A minibinder against a Patescibacteria transcriptional repressor

The surface covered by the binder took in one face of a helix near the target's N-terminus, the end of a second helix, a strand running into a threonine- and glycine-containing loop, and a threonine-rich loop nearer the C-terminus. The target was a transcriptional repressor from the Patescibacteria group, and the binder was an 88-residue protein built mostly of strands.

Target sequence: MNKEELKNLIKEAGLRVTIHRLAVLLAVVKAKQPVTVYELTEILRKKENIDQATIYRNLSSLHIAGILRRLDFNHGHAHYELETGTASHQIVCGKCETIEKIEGVSIDNAIQKMIQKSKKFKNTTTHSIEVYGVCKACV

Starting binder sequence: GRTVTVPVEIEHRGRISRVRARVVRIGDLFAFRARLANGDVFRILRPVESDEPIQRALLRRPDGRTSTETVRLNLSDEAARALENLPR

In silico complex, binder last:
């Protein structure tokens, strides 16, 4: 997605298009993987006069508006990525917090089997799946 | 950009709602907005090339609270064709 498309996404969500908000959103999209506030600060330090508090506030507003997905991991920092409406699954390194996004894997059949075994529930509304491992660099 | 309004079926927590949704195309995404009879508003971003009915959705309640929900979003063939005509 280019800058003009990202401006339109911000407008459609009912937010003002600001230089900082657009810069933050563009950096998240360019990363191609979920990113933290700290990683964004490194990316934006050289080209933008944006402090970390401003980056965090813009990530929060973009998340509340449904533009960014926030991924909360145990003992780790929140990660953000573009919300595309699709299910997304990640493997997280328990030592260095590196993340690998795994696409093309559906868990719907497993969820249906859970419902079939349930005595108390006929439906589910949402789910969250976190897979933890140790990456090759940390082994 | 150019918008259309199409009939959609939204299944959420076992309840099926048949409503009209406002849709705009933004790059490779469709942005849907659908208000239900109870005042709930769903906002859904869906990839243009996706036909997956199970979607993550932002639910905004009448009191202003929001949450991320999983819904089943279904379109008729006619509604899907109308979306194909939306300009990038």
């Amino acid at each position: 997605m280019n800058k003009e498309e990202l401006k339109n996404l911000i407008k459609e969500a009912g937010l003002r298009v600001t230089i900082h908000r657009l810069a933050v959103l563009l950096a998240v999209v360019k990363a191609k993987q979920p990113v933290t506030v700290y990683e964004l600060t490194e990316i934006l330090r050289k080209k933008e006069n944006i402090d970390q508090a401003t980056i965090y506030r813009n990530l929060s507003s973009l998340h509340i508006a449904g533009i960014l997905r926030r991924l909360d991991f145990n003992h780790g920092h929140a990660h953000y990525e573009l919300e595309t409406g699709t299910a997304s699954h990640q493997i997280v390194c328990g030592k260095c917090e590196t993340i690998e996004k795994i696409e093309g894997v559906s868990i719907d059949n497993a969820i249906q089997k859970m419902i079939q075994k349930s005595k108390k529930f006929k439906n589910t509304t949402t789910h969250s799946i976190e897979v933890y491992g140790v990456c090759k660099a940390c082994v | 950009g150019r918008t259309v309004t199409v009939p959609v079926e939204i299944e959420h927590r076992g309840r099926i709602s048949r409503v009209r949704a406002r849709v705009v195309r933004i790059g490779d995404l469709f942005a849907f907005r659908a208000r239900l009879a109870n005042g709930d508003v769903f906002r859904i971003l869906r990839p243009v090339e996706s036909d997956e009915p199970i979607q993550r959705a932002l639910l905004r309640r009448p009191d202003g609270r929001t949450s991320t929900e999983t819904v089943r979003l279904n379109l008729s063939d006619e509604a899907a064709r109308a979306l194909e005509n939306l300009p990038r």

All structures and effects described here came from a structure prediction model and may not reflect real binding. Each mutant was made from the current lead, initially the starting design, and compared with it. Mutations always refer to the binder, and target residues are identified as such.

In silico, R13K, R56N and E69Q together lowered affinity for the target. Binder R56, on the fifth strand, had formed a salt bridge with target E83 while lying near the like charge of target R69. Asparagine kept the backbone hydrogen bond to target G85 but replaced the salt bridge with a neutral hydrogen bond, a possible cost. Binder K13 only grazed target T125, and position 69 made no lasting contact in either form.

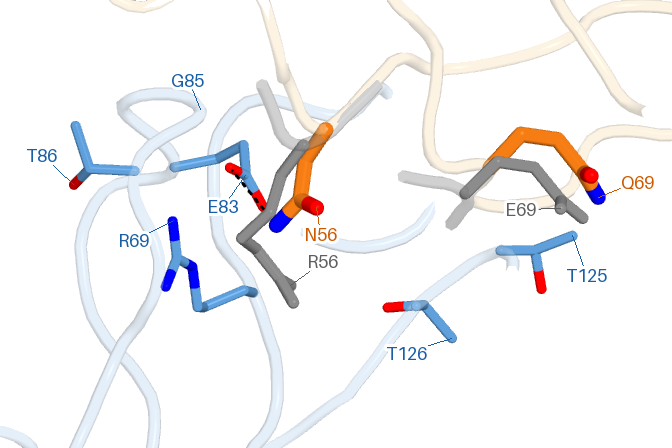
R56N and E69Q near target R69, E83, G85 and T126, with old side chains gray, new ones orange and target residues blue. The close-ups each come from a single predicted structure, whose polar contacts are dashed; the text goes by what most predictions agree on, which may be fewer bonds.

Introducing R13F, R46E and R56A brought a steep decline in predicted binding, and the model could no longer place the binder with confidence. Alanine could not reproduce the salt bridge of R56, while R46E reversed a charge on the fourth strand, close to target T84. Either might have contributed, as might the exposed phenylalanine in the loop at position 13.

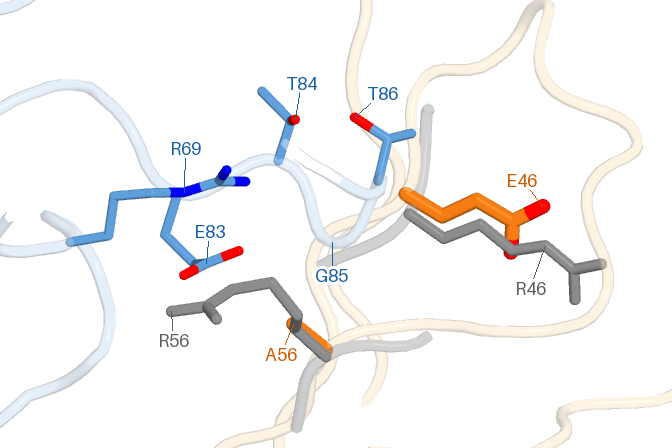
R56A and R46E near target R69, E83, T84 and G85.

Computed binding strength for the R13Y and I26H mutant was far lower than for the current lead, with no reliable pose. Binder R13 had lacked a steady contact, but I26, on the second strand, had rested against target E5, N8, L9 and E12. A polar imidazole was probably a poor substitute for an aliphatic group on this helix face, although the two mutations were not separated.

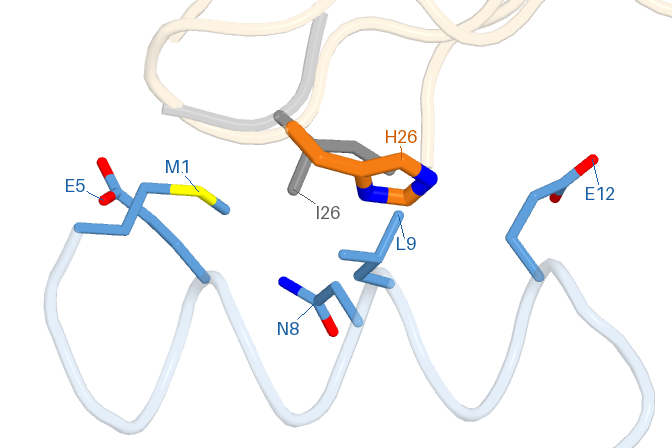
I26H beside target E5, N8, L9 and E12.

In the model, L45I with P47E sharply reduced affinity and left the binding mode uncertain. Both positions lay on the fourth strand, where L45 had touched target L9 and P47 had met target T84 and T86. Isoleucine branches closer to the backbone than leucine and may have fitted less well, while glutamate brought a negative charge toward the loop that follows target E83.

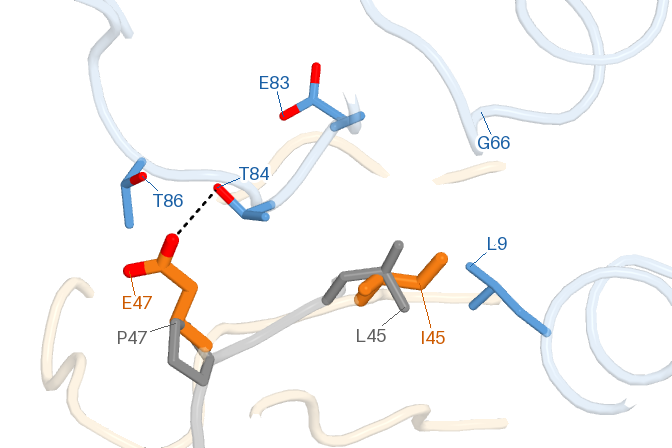
L45I and P47E near target L9, E83, T84 and T86.

Combining I54P, T70I and N85A produced no appreciable shift in predicted binding. Binder I54 had only brushed target G85, whereas proline lay against target T125 and T126. On the sixth strand, I70 added target T125 to the T126 contact made by threonine, and helical position 85 stayed out of the interface. Binder R56 lost its packing against target G85, so gains and losses may have cancelled.

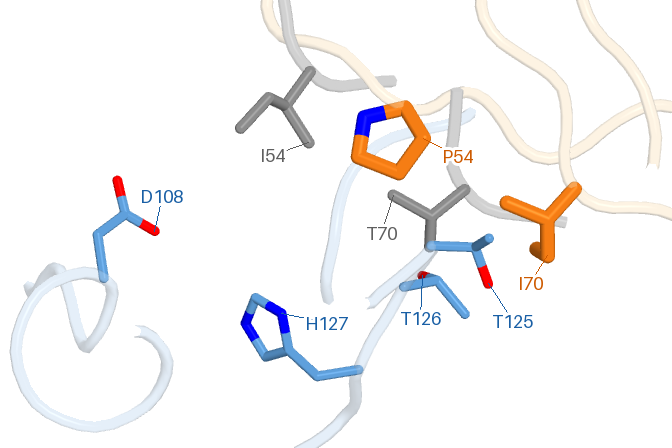
T70I and I54P near target D108, T125, T126 and H127.

The R46K and T70Y mutant was predicted to bind less strongly than the current lead. Lysine skimmed target T84 as arginine had, and tyrosine met target T126 as threonine had. The large ring thus found no new partner, but the contacts did not explain the decline.

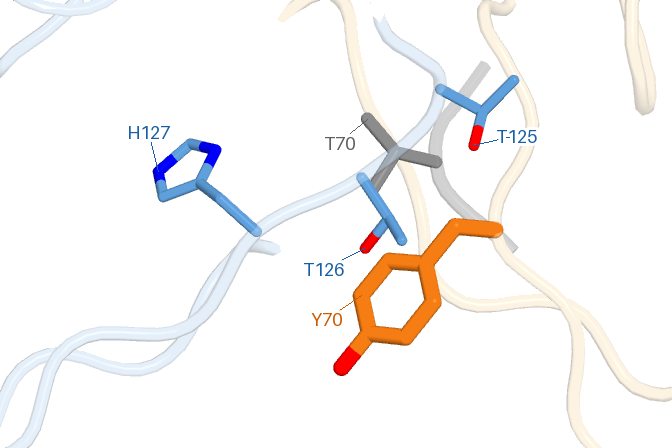
T70Y beside target T125, T126 and H127.

In silico, P47R with I54V raised affinity for the target. Arginine retained proline's contact with target T84 but not with T86, and valine made only glancing contact with target G85 and D108. These changes offered no clear explanation, although replacing proline restores a backbone NH and may have helped the fourth strand settle against the target loop. Both mutations were carried forward in a new lead.

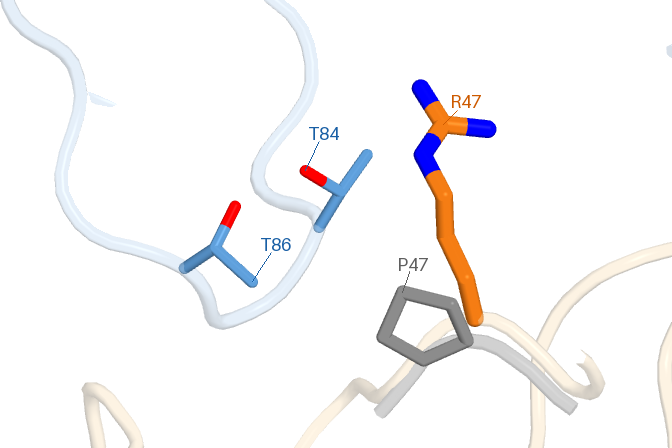
P47R beside target T84 and T86.

Introducing R46S and T70I led to a decline in computed binding. Binder T70 had lightly touched target T125 and H127, and isoleucine made fuller contact with target T125 and T126. Serine stayed marginal to target T84, while binder L29 shifted from that residue to target L9. Since T70I had earlier been part of a neutral mutant, suspicion fell on the loss of R46, though the background also differed.

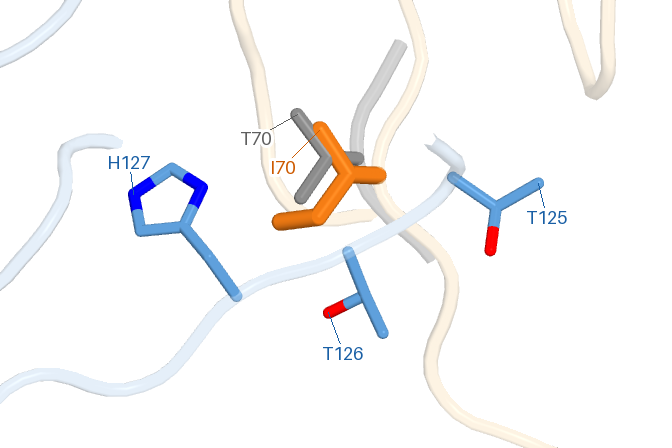
T70I near target T125, T126 and H127.

Predicted binding for the L29K, L58M and T70S mutant fell far below that of the current lead, and no dependable pose emerged. Binder L29, on the third strand, had lain against target M1 and T84, and L58, on the fifth, against target A65. Lysine put a charge into the first of these nonpolar contacts and methionine reshaped the second. Either seemed a likelier cause than trimming the lightly engaged T70.

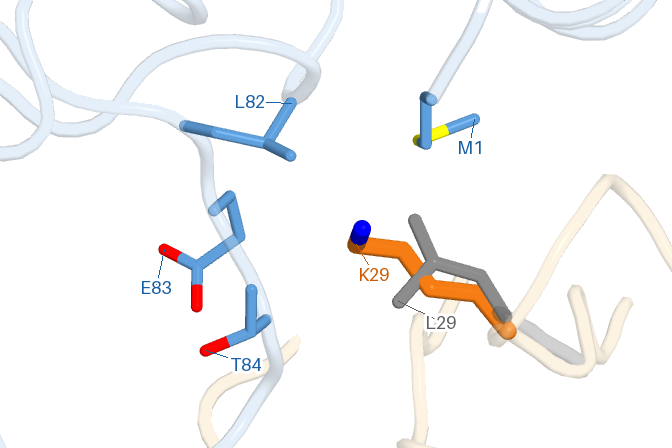
L29K near target M1, L82, E83 and T84, with the mutant laid onto the earlier design's pose.

According to the model, R13A, E49T and T68H increased affinity. Binder T68 had made no stable contact, but histidine reached from the sixth strand to target H63, packing against it and hydrogen bonding to both its side chain and its backbone. Binder A13 gave up arginine's contact with target T125 and formed a backbone hydrogen bond to target N123, while loop position 49 remained uninvolved.

Elsewhere, binder R47 gained a backbone hydrogen bond with target T84, and binder R72 a salt bridge with target D108. The histidine, able both to donate and to accept hydrogen bonds, was a plausible contributor but was never tested alone. All three mutations entered the lead.

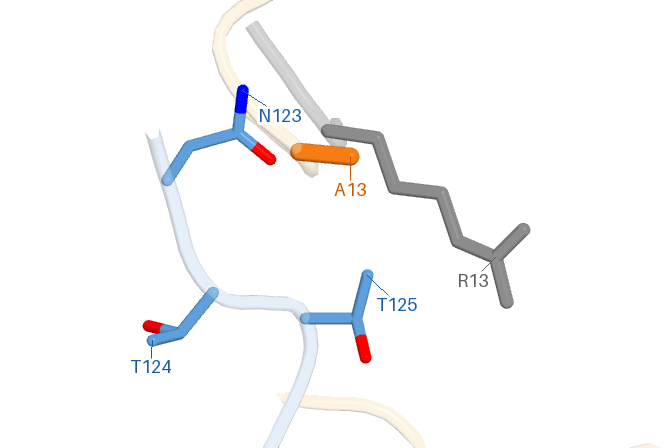
R13A beside target N123, T124 and T125.

Adding G27L, R46E and R56Y caused a large drop in expected binding, with no trustworthy placement of the binder. Tyrosine could not maintain the salt bridge from binder R56 to target E83, and leucine added bulk at a loop glycine lying close to target E5. R46E had now appeared in two severely weakened mutants, each of which also replaced R56, so their effects could not be disentangled.

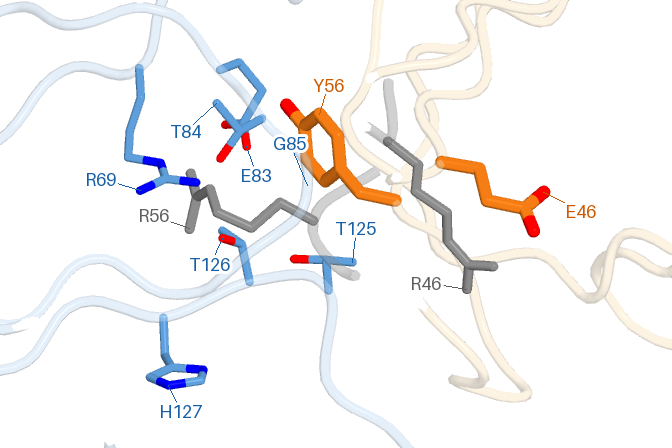
R56Y and R46E near target R69, E83, T84 and G85.

Binding of the H12N, G14Q and Q55S mutant appeared weaker in the model than that of the current lead. Binder Q55 had rested on target G85, which the shorter serine scarcely reached. Binder N12 lost histidine's slight contact with target T125, and Q14 grazed that residue where glycine had grazed target N123. Binder R22 gained a salt bridge to target E12, but R56 lost its own to target E83 and H68 lost a hydrogen bond to target H63, suggesting a cost spread across the interface.

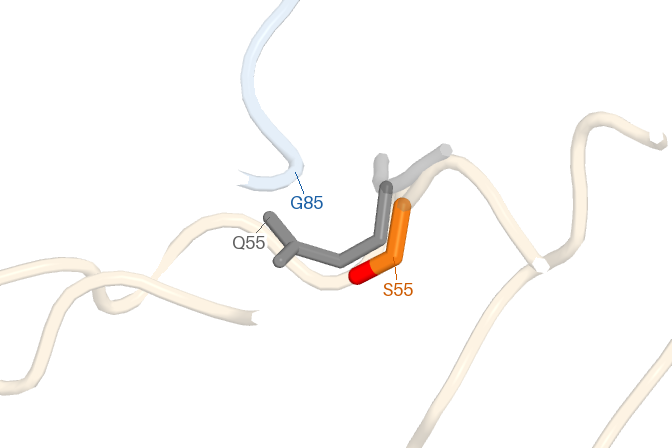
Q55S beside target G85.

In silico, G27E, R33M and E69Y greatly lowered affinity, and the pose became unreliable. Binder G27, R33 and E69 had only light contacts, with target E5, E12 and the T125–T126 pair respectively. Adding a carboxylate near one target glutamate and removing a positive charge near another probably made the binder less complementary to the acidic helix.

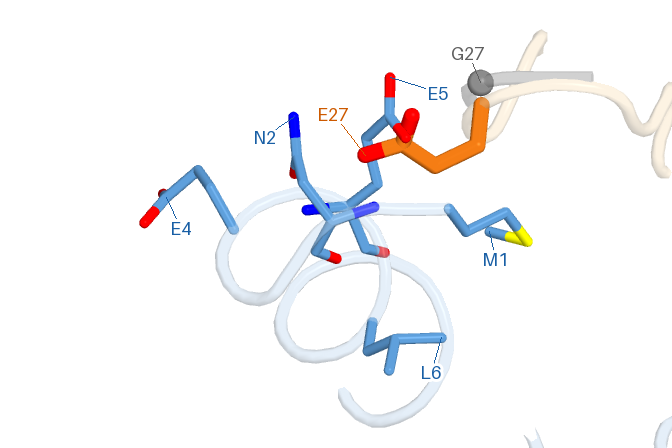
G27E near target M1, E4 and E5, with the mutant laid onto the earlier design's pose.

Pairing G27E with L29R gave a severe decline in predicted binding, again without a credible pose. Arginine, like lysine before it, placed a charge where leucine had met target M1 and T84. All three mutants that replaced G27 fared very badly, so the loop may have needed glycine's small size or backbone freedom, although other mutations always accompanied the change.

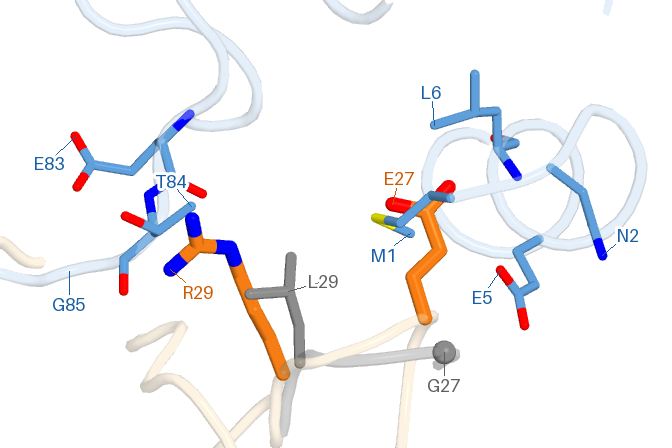
L29R and G27E near target M1, E5 and T84, with the mutant laid onto the earlier design's pose.

Computed binding strength for the R43F and Q55L mutant was higher than for the current lead. On the fourth strand, R43 had hydrogen bonded to the backbone of target A13, whereas phenylalanine lay against target E12 and A13. Leucine extended the contact at position 55 from target G85 to T86. Both mutations set nonpolar groups against small residues or the aliphatic parts of polar ones, which probably improved burial.

Binder L58 also reached target G66, and R22 formed a salt bridge with target E12. Binder R56 and R88 lost their salt bridges to target E83 and E5, suggesting that neither was indispensable. This mutant became the lead.

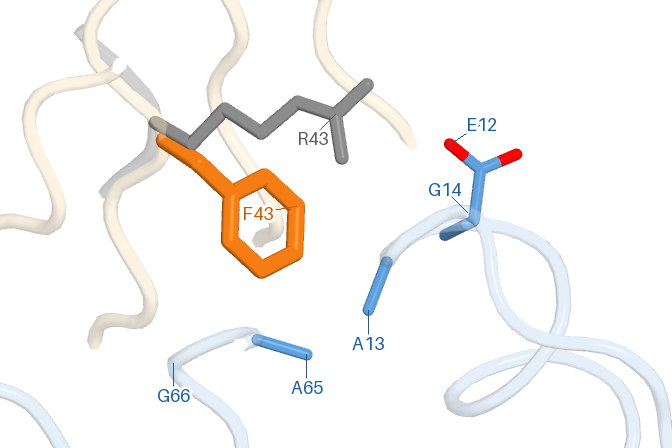
R43F near target E12, A13, A65 and G66.

In the prediction, R46A with L58V weakened affinity drastically, and the binder adopted a different pose. Binder L58 had spanned target I64, A65 and G66, but valine met only target I64, and A46 lost the slight contact with target T84. The shorter valine may have been unable to cover the end of the helix, although every mutant lacking R46 had also lost ground.

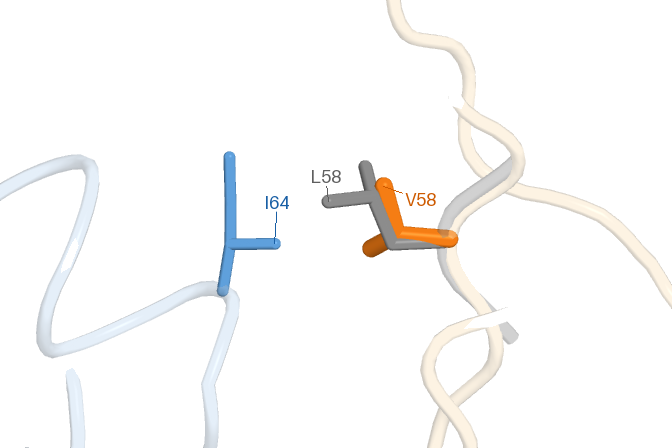
L58V beside target I64, with the old binder laid onto the new pose.

Introducing L45Y, L55K and T70S resulted in poorer predicted binding. Tyrosine kept leucine's contacts with target L9 and E83 and added T84, but the backbone hydrogen bond to target G85 disappeared. Binder F43 also lost its helix contacts and R47 its backbone bond to target T84, as though the ring had displaced the fourth strand. Binder K55 no longer reached target T86. Serine kept the backbone bond to target T125 but lost threonine's hydrogen bond to target T126 and its packing on T126 and H127. New salt bridges from binder R33 and R88 to target E12 and E5 evidently did not compensate.

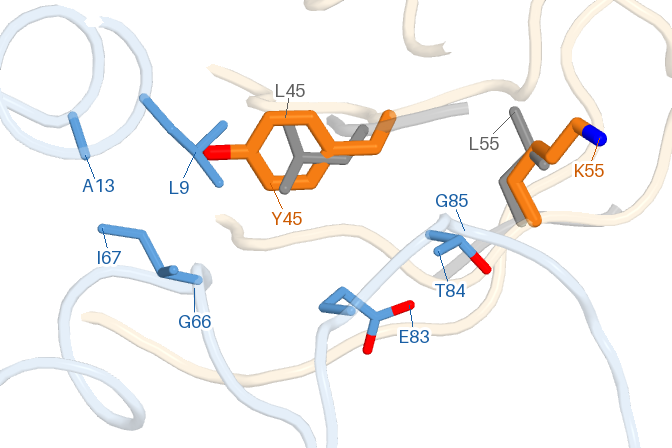
L45Y and L55K near target L9, E83, T84 and G85.

The best design overall carried R13A, R43F, P47R, E49T, I54V, Q55L and T68H. It was predicted to bind far better than the starting design, with a confidently modelled interface.

Final binder sequence: GRTVTVPVEIEHAGRISRVRARVVRIGDLFAFRARLANGDVFFILRRVTSDEPVLRALLRRPDGRTSHETVRLNLSDEAARALENLPR

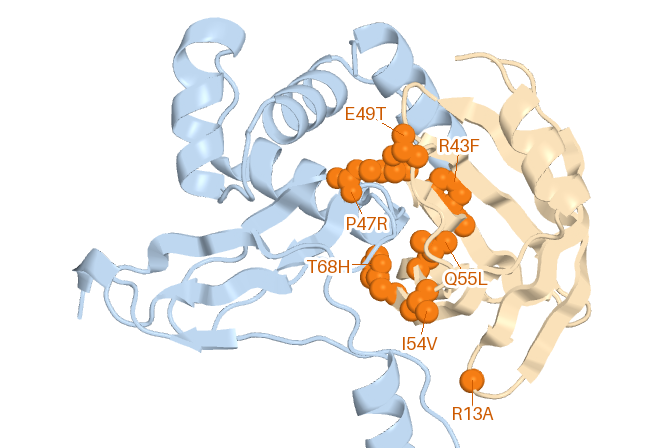
The final complex, with the target pale blue, the binder pale orange and side chains that differ from the start as orange spheres.

Although no mutation was tested alone, the predictions favored nonpolar coverage of the target's helices: binder I26, F43 and L45 on the face bearing target L9, E12 and A13, L29 against target M1 and T84, and L58 across target I64 to G66. Along the target's T84–T86 loop, they favored backbone hydrogen bonds from binder L45, R47 and R56, with leucine at position 55. Polar side chains completed the interface, with binder R22 and R33 at target E12, H68 at target H63, T70 at target T126 and R72 at target D108.

The predictions argued against charged or polar replacements for the nonpolar contacts, acidic residues near the target's glutamates, a shorter side chain at binder position 58, and isoleucine or tyrosine at position 45. They also favored retaining binder R56, and leaving G27 and R46 in place despite their slight contact with the target.